# Mutating a nanobody against a nucleotidyltransferase

A tryptophan, with its broad aromatic ring and hydrogen-bonding NH group, stood out on the helical surface of the target, a nucleotidyltransferase. Nonpolar and acidic side chains lay nearby. The binder was a nanobody of 118 residues, numbered sequentially along the chain, as was the target. Nothing was measured at the bench: all structures and outcomes were computed predictions.

Target sequence: MERLKLRYNDCRNAIKTLKIILDEKYSIIVRDATIQRFEYTFEAFWKFVKEFLREREGIVCNSPKKCFRELFSIGEVIGEKEATKLLEMVDDRNMTSHTYKEEVAQILFNWINGYYKLMEKTISKLDILMTI

Starting nanobody: QVQLVQSGGGLVQAGGSLRLSCAASVRIEDIRNMGWYRQAPGKQRELVADIYSSGSTFYADSGKGRFTISRDNAKNTVYLQMNRLKPEDTAVYYCHAILGSDDVDIAWGQGTQVTVSS

Predicted structure:
């Protein structure tokens, strides 16, 4: 339980930093910061989901995609459409290694707002389950 | 090279509707995602809507609730239905496609002018 709360707090802090930069006026510097904050928010988020599944459901998962599939399998948190979007987010996280290409960076930037909303909604639902 | 051919667009009064089409030279099932960007004069190109081969969709806030992206695999075509159009929607609309995650290839359509008069 203490480890789960630490992962939750790390994830909430990362999500907050991502929201702050998403609200900033566009510039190439803001875009690059948004992609970087997405990267570490993604890491904090899937590691929180991993710890939640281990602690509350007794489920072990060792990759982001496996963790998101298991999160769908327990029900009550995400439906099929959200699970599909989370799996797609993993692929887009992997595209961040190509952001030296200007067009790739711009396209990824445009998707991040949707991924932010998905992660925020998911962690909010998990927070409710943690209080039970 | 993947070619994207756009059709649709034009002049419409505020409150009206338009449907944009984007036909691909390859099977759209093999394209990771397709979508629409727009660029108004003096502004940056911005996302309007995206659709993945899975059917997942993303919408920018500016068109959410008014715009619908869809695909027809049989015709290798993606559509953007735009309802309740506003003068602020006036822009050149560009179809795009992303072909893979490892070697990211991006294709763009030629652009289609949409003009919404008040």
């Amino acid at each position: 339980m203490e480890r789960l709360k630490l992962r939750y707090n790390d994830c909430r802090n990362a999500i907050k930093t991502l929201k702050i930069i998403l609200d900033e006026k566009y510039s190439i510097i803001v875009r690059d910061a948004t992609i970087q904050r997405f990267e570490y928010t993604f890491e904090a988020f899937w590691k929180f989901v991993k710890e939640f599944l281990r602690e509350r459901e007794g489920i072990v998962c060792n990759s982001p995609k496996k963790c998101f599939r298991e999160l769908f399998s327990i029900g009550e948190v995400i439906g099929e459409k959200e699970a599909t979007k989370l799996l797609e987010m993993v692929d887009d996280r992997n595209m961040t290694s190509h952001t030296y290409k200007e067009e790739v960076a711009q396209i990824l930037f445009n998707w991040i707002n949707g991924y932010y909303k998905l992660m925020e909604k998911t962690i909010s639902k998990l927070d409710i389950l943690m209080t039970i | 090279q993947v070619q994207l051919v756009q059709s649709g667009g034009g002049l419409v009064q505020a409150g009206g509707s338009l449907r944009l089409s984007c036909a691909a030279s390859v099977r759209i099932e093999d394209i990771r995602n397709m979508g629409w960007y727009r660029q108004a004069p003096g502004k940056q190109r911005e996302l309007v809507a995206d659709i993945y081969s899975s059917g997942s969709t993303f919408y920018a806030d500016s068109g959410k609730g008014r715009f619908t992206i869809s695909r027809d695999n049989a015709k290798n075509t993606v559509y953007l239905q735009m309802n309740r159009l506003k003068p602020e929607d006036t822009a050149v609309y560009y179809c795009h496609a992303i072909l893979g995650s490892d070697d990211v290839d991006i294709a763009w359509g030629q652009g289609t002018q949409v003009t919404v008069s008040s």

In the starting model, the nanobody's N33, D50, F58 and I98 met that tryptophan, the target's W111. Its R32, Y52, S54 and S56 faced the target's acidic E88 and D92, while CDR3 reached the target's M95, H98, E103, V104 and I107. Each design below made one mutation in the nanobody and was compared with the working design, the best found up to that point.

## Design 1: T57A

Upon T57A, in CDR2, the complex was predicted to form as readily as before. Threonine had only grazed the target's K85, and alanine did the same, so the hydroxyl probably contributed little. The framework's Y37 gained contact with the target's I107, but the starting sequence remained the working design.

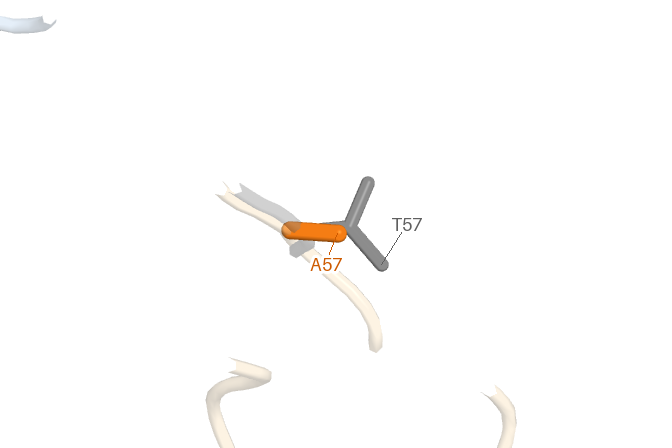
T57A, with the old side chain gray and the new one orange; target residues, blue in the close-ups, are too distant to appear here. Dashes in these pictures mark polar contacts in a single prediction; the text follows the consensus of the predictions, so the two can differ.

## Design 2: H96F

Predicted binding held with H96F, in CDR3. Histidine had lain at the edge of the target's I107, whereas phenylalanine packed against it, as did the nanobody's Y37. A nonpolar ring suits an isoleucine, but the added contact brought no evident benefit, and H96 was retained.

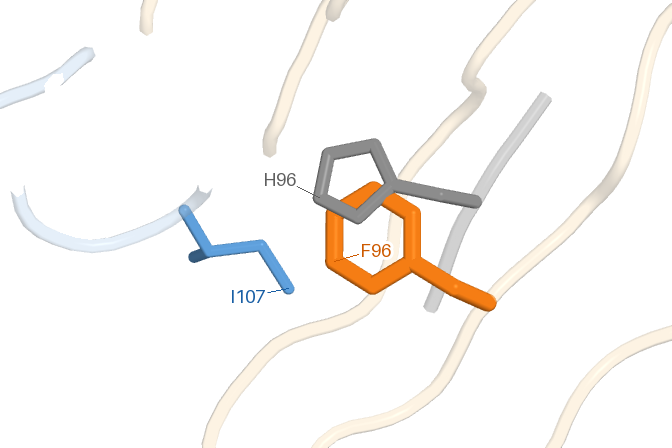
H96F beside the target's I107.

## Design 3: F58H

The modeled complex suggested that F58H, in CDR2, did not change binding. Phenylalanine had rested against the target's W111 and Y115, while the smaller, more polar histidine only brushed E88 and Y115. The aromatic packing therefore seemed dispensable. The mutation was not carried forward.

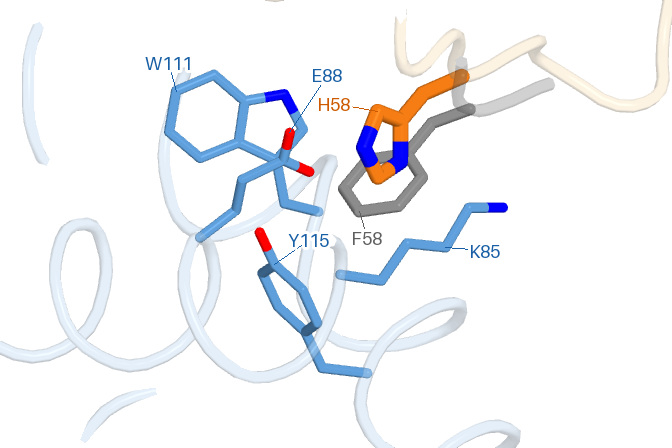
F58H with the target's K85, E88, W111 and Y115.

## Design 4: Y52R

What Y52R did was boost predicted binding. In CDR2, tyrosine had packed against the target's E88 and hydrogen-bonded to D92 and Y115. Arginine formed salt bridges with both acids, kept the bond to Y115 and lay against W111. Elsewhere, the nanobody's R32 met the target's D91, and its I106 met the target's K101.

A long, positively charged side chain plausibly suited this spot because it could pair with the carboxylates while covering part of the tryptophan ring. The Y52R variant became the working design.

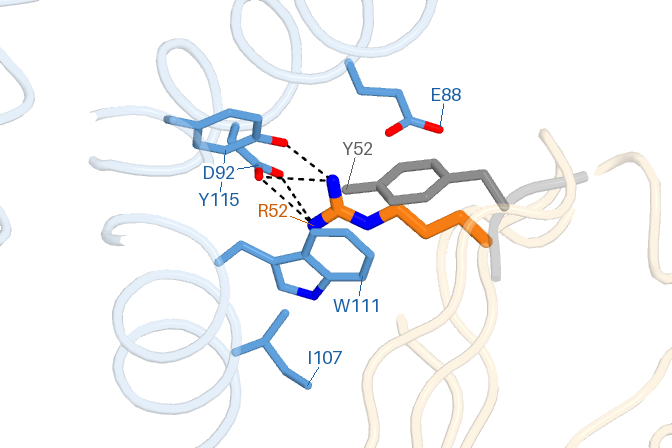
Y52R among the target's E88, D92, I107, W111 and Y115.

## Design 5: T57A

Upon T57A, now alongside R52, the modeled complex formed as readily as that of the working design. Both threonine and alanine merely skimmed the target's W111. Neighboring contacts shifted, including the loss of the hydrogen bond from the nanobody's S56 to the target's E88. Position 57 again appeared peripheral, and threonine stayed.

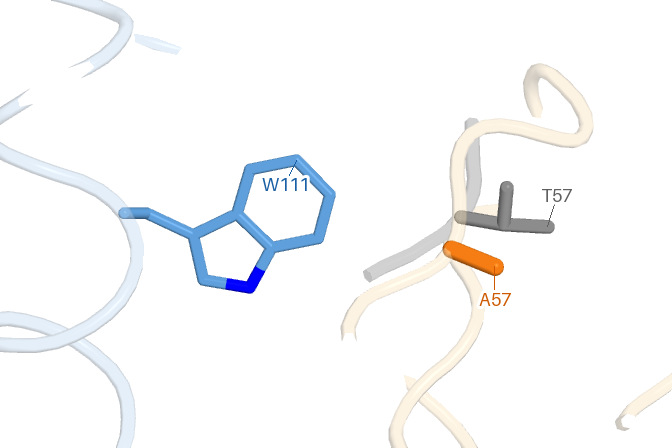
T57A near the target's W111.

## Design 6: R52I

Predicted binding worsened with R52I. Isoleucine still packed against the target's E88 and W111, but it could form neither the salt bridges to E88 and D92 nor the hydrogen bond to Y115. Nonpolar contact was apparently a poor substitute beside these acids, and R52 was kept.

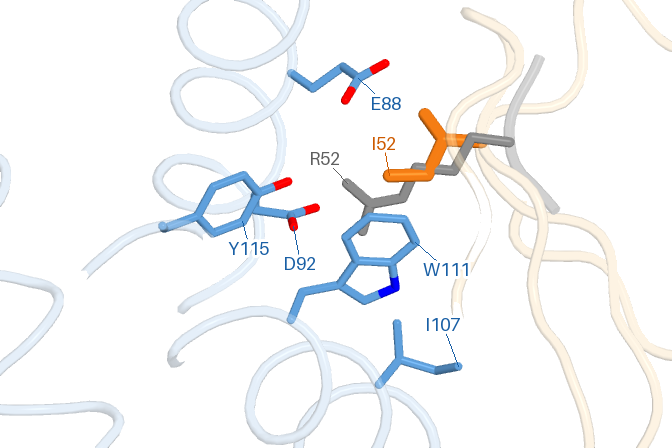
R52I with the target's E88, D92, W111 and Y115.

## Design 7: S56A

According to the model, S56A left binding unchanged. Removing this CDR2 hydroxyl eliminated a hydrogen bond to the target's E88 but preserved contact with W111. A surface hydrogen bond often contributes little because water can replace it, which may have been the case here. The working design kept S56.

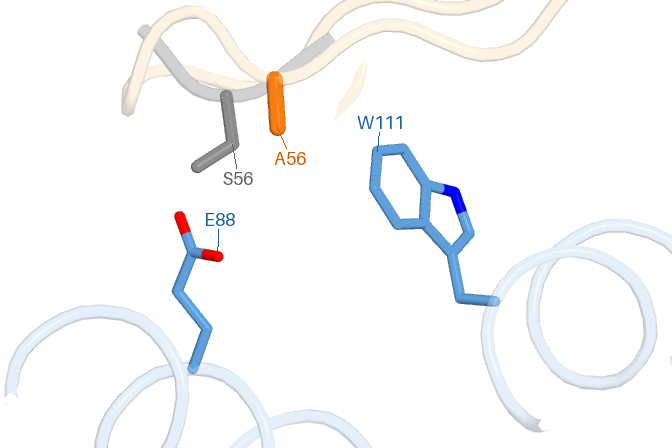
S56A beside the target's E88 and W111.

## Design 8: I106F

The mutation I106F, in CDR3, left predicted binding as it was. Isoleucine had packed against the target's K101 and E103. Phenylalanine kept E103 and exchanged K101 for the target's nonpolar V104 and I107. These were natural partners for an aromatic ring, yet no advantage emerged, and the mutation was set aside.

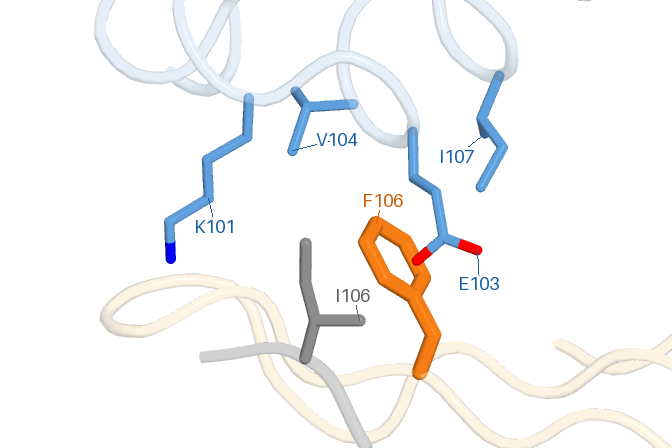
I106F with the target's K101, E103, V104 and I107.

## Design 9: S54T

Upon S54T, in CDR2, the complex was expected to form just as readily. Threonine preserved serine's hydrogen bond to the target's E88 and added contact with T84. Meanwhile, the nanobody's D50 lost its hydrogen bond to the target's W111, and its I106 left the target's K101. Gains and losses may have balanced, and S54 remained.

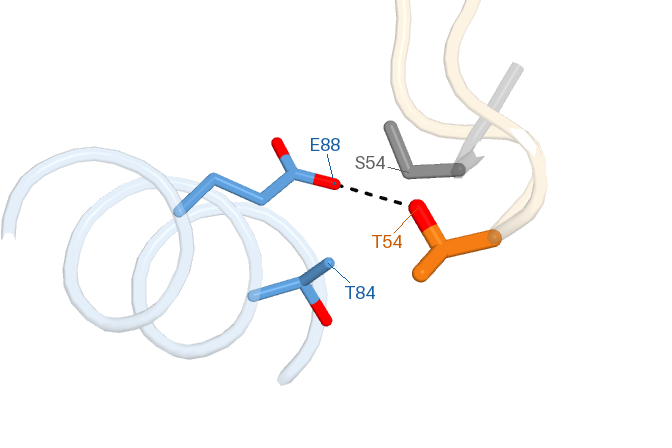
S54T next to the target's T84 and E88.

## Design 10: I106V

Computed binding held with I106V. The shorter valine still packed against the target's E103 but no longer reached K101. Since neither enlarging nor trimming this side chain had mattered, the position seemed to lack a snug pocket. The working design was unchanged.

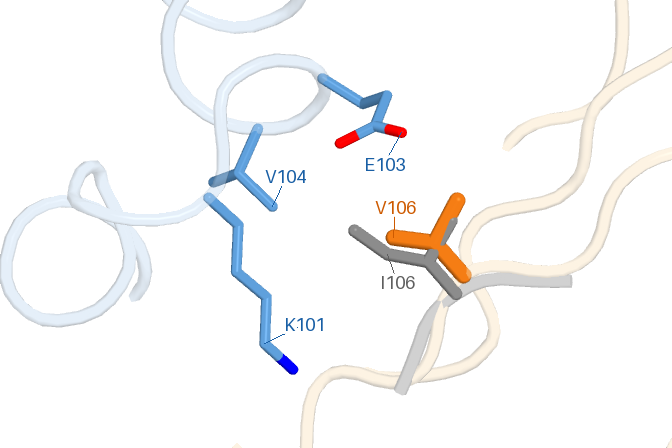
I106V near the target's K101, E103 and V104.

## Design 11: I98M

The modeled complex suggested that I98M, in CDR3, neither tightened nor loosened binding. The flexible methionine kept isoleucine's contact with the target's I107 and extended to M95. However, the nanobody's I106 and W108 lost their packing against the target's K101 and E103, respectively, perhaps offsetting the addition. I98 was retained.

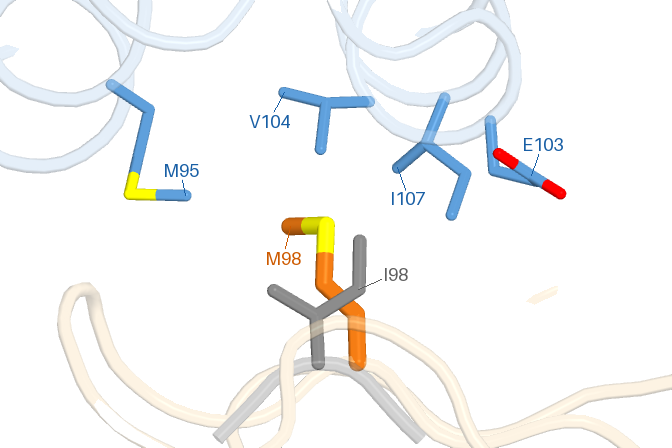
I98M with the target's M95, E103, V104 and I107.

## Design 12: R52V

The effect of R52V was to reduce predicted binding. Like isoleucine, valine touched the target's E88 and W111 but gave up the salt bridges and the hydrogen bond to Y115. The shared result pointed to arginine's charged, hydrogen-bonding tip as the missing feature. R52 stayed in place.

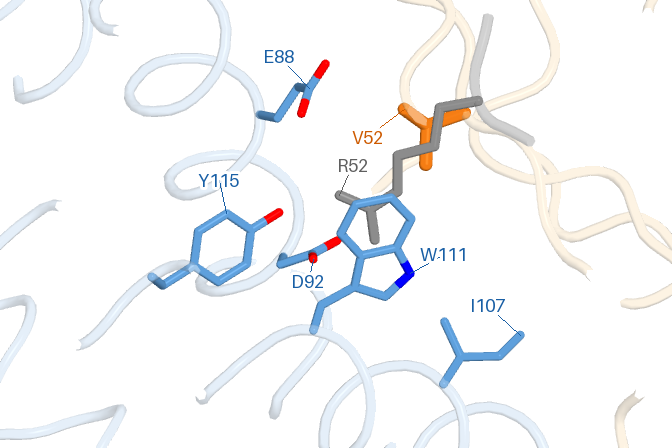
R52V among the target's E88, D92, W111 and Y115.

## Design 13: N33H

Upon N33H, in CDR1, the complex was predicted to form far more readily. In the working design, asparagine had made only glancing contact with the target's I107 and W111. Histidine packed against both, reached M95 and hydrogen-bonded to D92. Its ring offers a flat face for nonpolar neighbors and a nitrogen that can donate a hydrogen bond, a combination that probably suited this boundary between hydrophobic and acidic surface.

The surroundings also rearranged. The nanobody's R32 left the target's M95 and moved its salt bridge from D92 to D91, coming near the like-charged K65. The framework's Y37 gained a hydrogen bond to the backbone of the target's E103. These shifts may have shared in the effect. N33H joined Y52R in the working design.

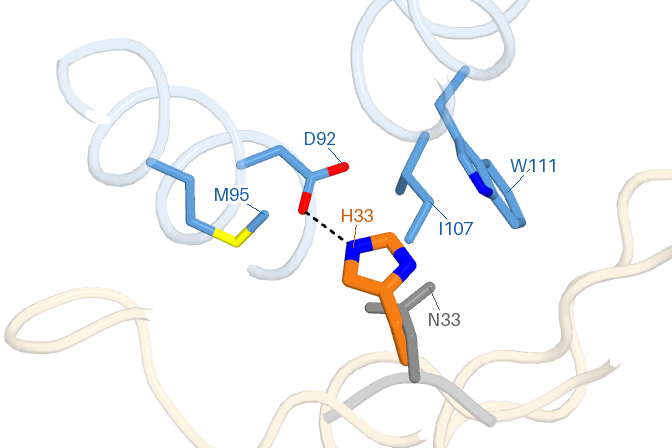
N33H with the target's D92, M95, I107 and W111.

## Design 14: D102Y

Predicted binding held with D102Y, in CDR3. Aspartate had scarcely reached the target's H98, whereas the tyrosine variant made a backbone hydrogen bond with it. Such a bond need not depend on the side chain, and the starting design had made one with aspartate. The mutation was not adopted.

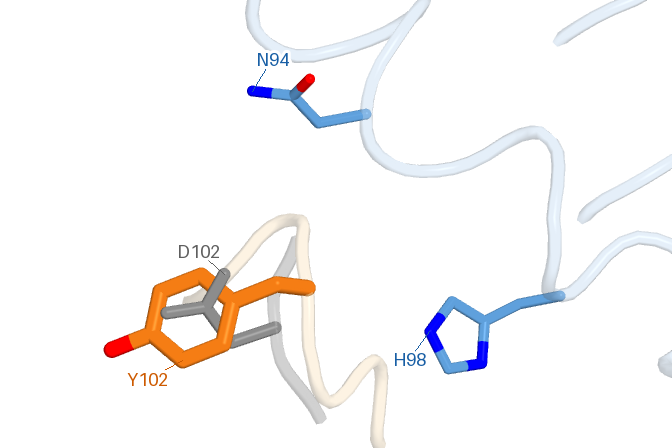
D102Y near the target's N94 and H98.

## Design 15: R52Y

The model indicated that R52Y, which restored the original tyrosine alongside H33, loosened binding. Tyrosine packed against the target's E88, D92 and W111 and hydrogen-bonded to D92 and the E88 backbone. It lacked arginine's salt bridge to D92 and bond to Y115, and the nanobody's Y37 lost its bond to the target's E103 backbone.

Even a well-connected neutral residue thus fell short, suggesting that positive charge mattered at this position. R52 was kept.

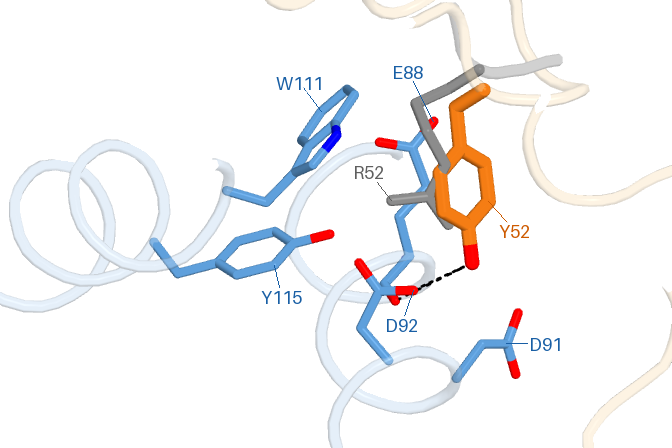
R52Y with the target's E88, D91, D92, W111 and Y115.

## Design 16: F58I

What F58I did was strengthen predicted binding. Phenylalanine and isoleucine both packed against the target's N110 and W111, while the framework's L47 gained contact with the target's Q106. The smaller branched side chain may have let the surfaces settle together, although the contacts alone did not explain the improvement. F58I was added to the working design.

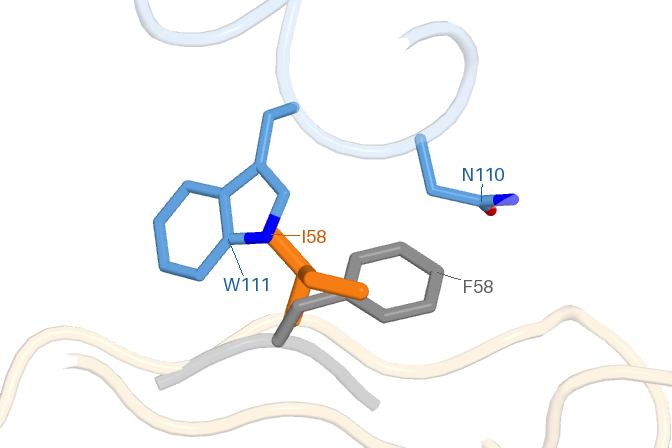
F58I beside the target's N110 and W111.

## Design 17: S56I

Upon S56I, the modeled complex formed about as readily as before. Serine had touched the target's W111, and isoleucine also reached K81 and K85. The nanobody's H33 gained a hydrogen bond to W111, and its D50 and I98 met the target's I107, but its Y37 lost its hold on the target's E103. The rearrangement brought no clear gain, and S56 remained.

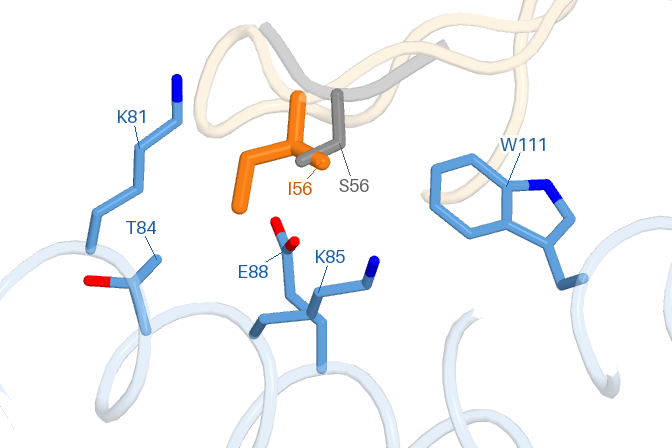
S56I with the target's K81, T84, K85, E88 and W111.

## Design 18: I106M

Expected binding held with I106M. Methionine packed against the target's E103 just as isoleucine had, in keeping with the tolerance of this position for nonpolar side chains of different shapes. The mutation was not carried forward.

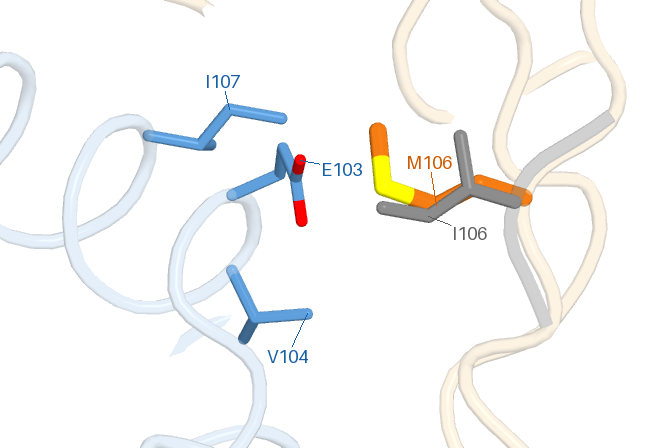
I106M near the target's E103, V104 and I107.

## The design with N33H, Y52R and F58I

The best design overall carried N33H, Y52R and F58I. It was predicted to bind far better than the starting nanobody, and its interface was modeled with confidence.

Final nanobody: QVQLVQSGGGLVQAGGSLRLSCAASVRIEDIRHMGWYRQAPGKQRELVADIRSSGSTIYADSGKGRFTISRDNAKNTVYLQMNRLKPEDTAVYYCHAILGSDDVDIAWGQGTQVTVSS

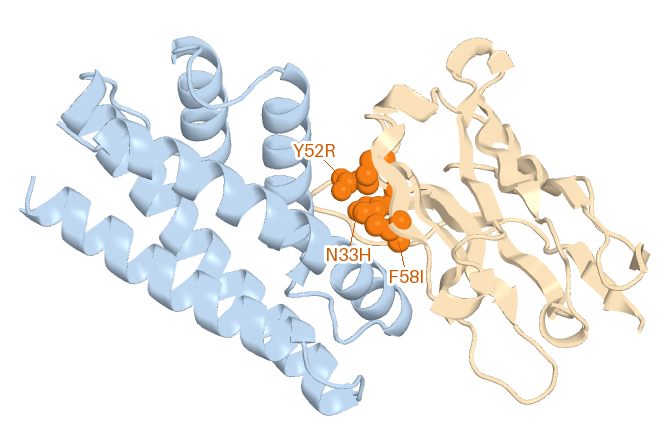
The whole complex, with the target pale blue, the nanobody pale orange and the side chains that differ from the start as orange spheres.

## What the predictions favored against this target

The predictions favored a binder that covered the target's W111 while engaging the acids beside it. At nanobody position 33, histidine gave the largest gain, packing against the target's M95, I107 and W111 and hydrogen-bonding to D92. At position 52, the preference was for arginine, whose charge and reach suited the target's E88, D92 and Y115. At position 58, isoleucine was preferred to phenylalanine against the target's N110 and W111, for less certain reasons.

Other nanobody residues supported this core in the model, although they were never varied: R32 paired with the target's D91, D50 bonded to W111, and Y37 and L47 lay along the helix bearing Q106 and I107. Nanobody positions 54, 56, 57, 96, 98, 102 and 106 tolerated the substitutions tried without benefiting from them.

The mutations to avoid were those that replaced R52 with a neutral residue, whether isoleucine, valine or tyrosine. Extra contact elsewhere was often not enough to raise predicted affinity. The favored side chains all lay against the tryptophan and, where acids bordered it, supplied a positive charge or a hydrogen bond as well.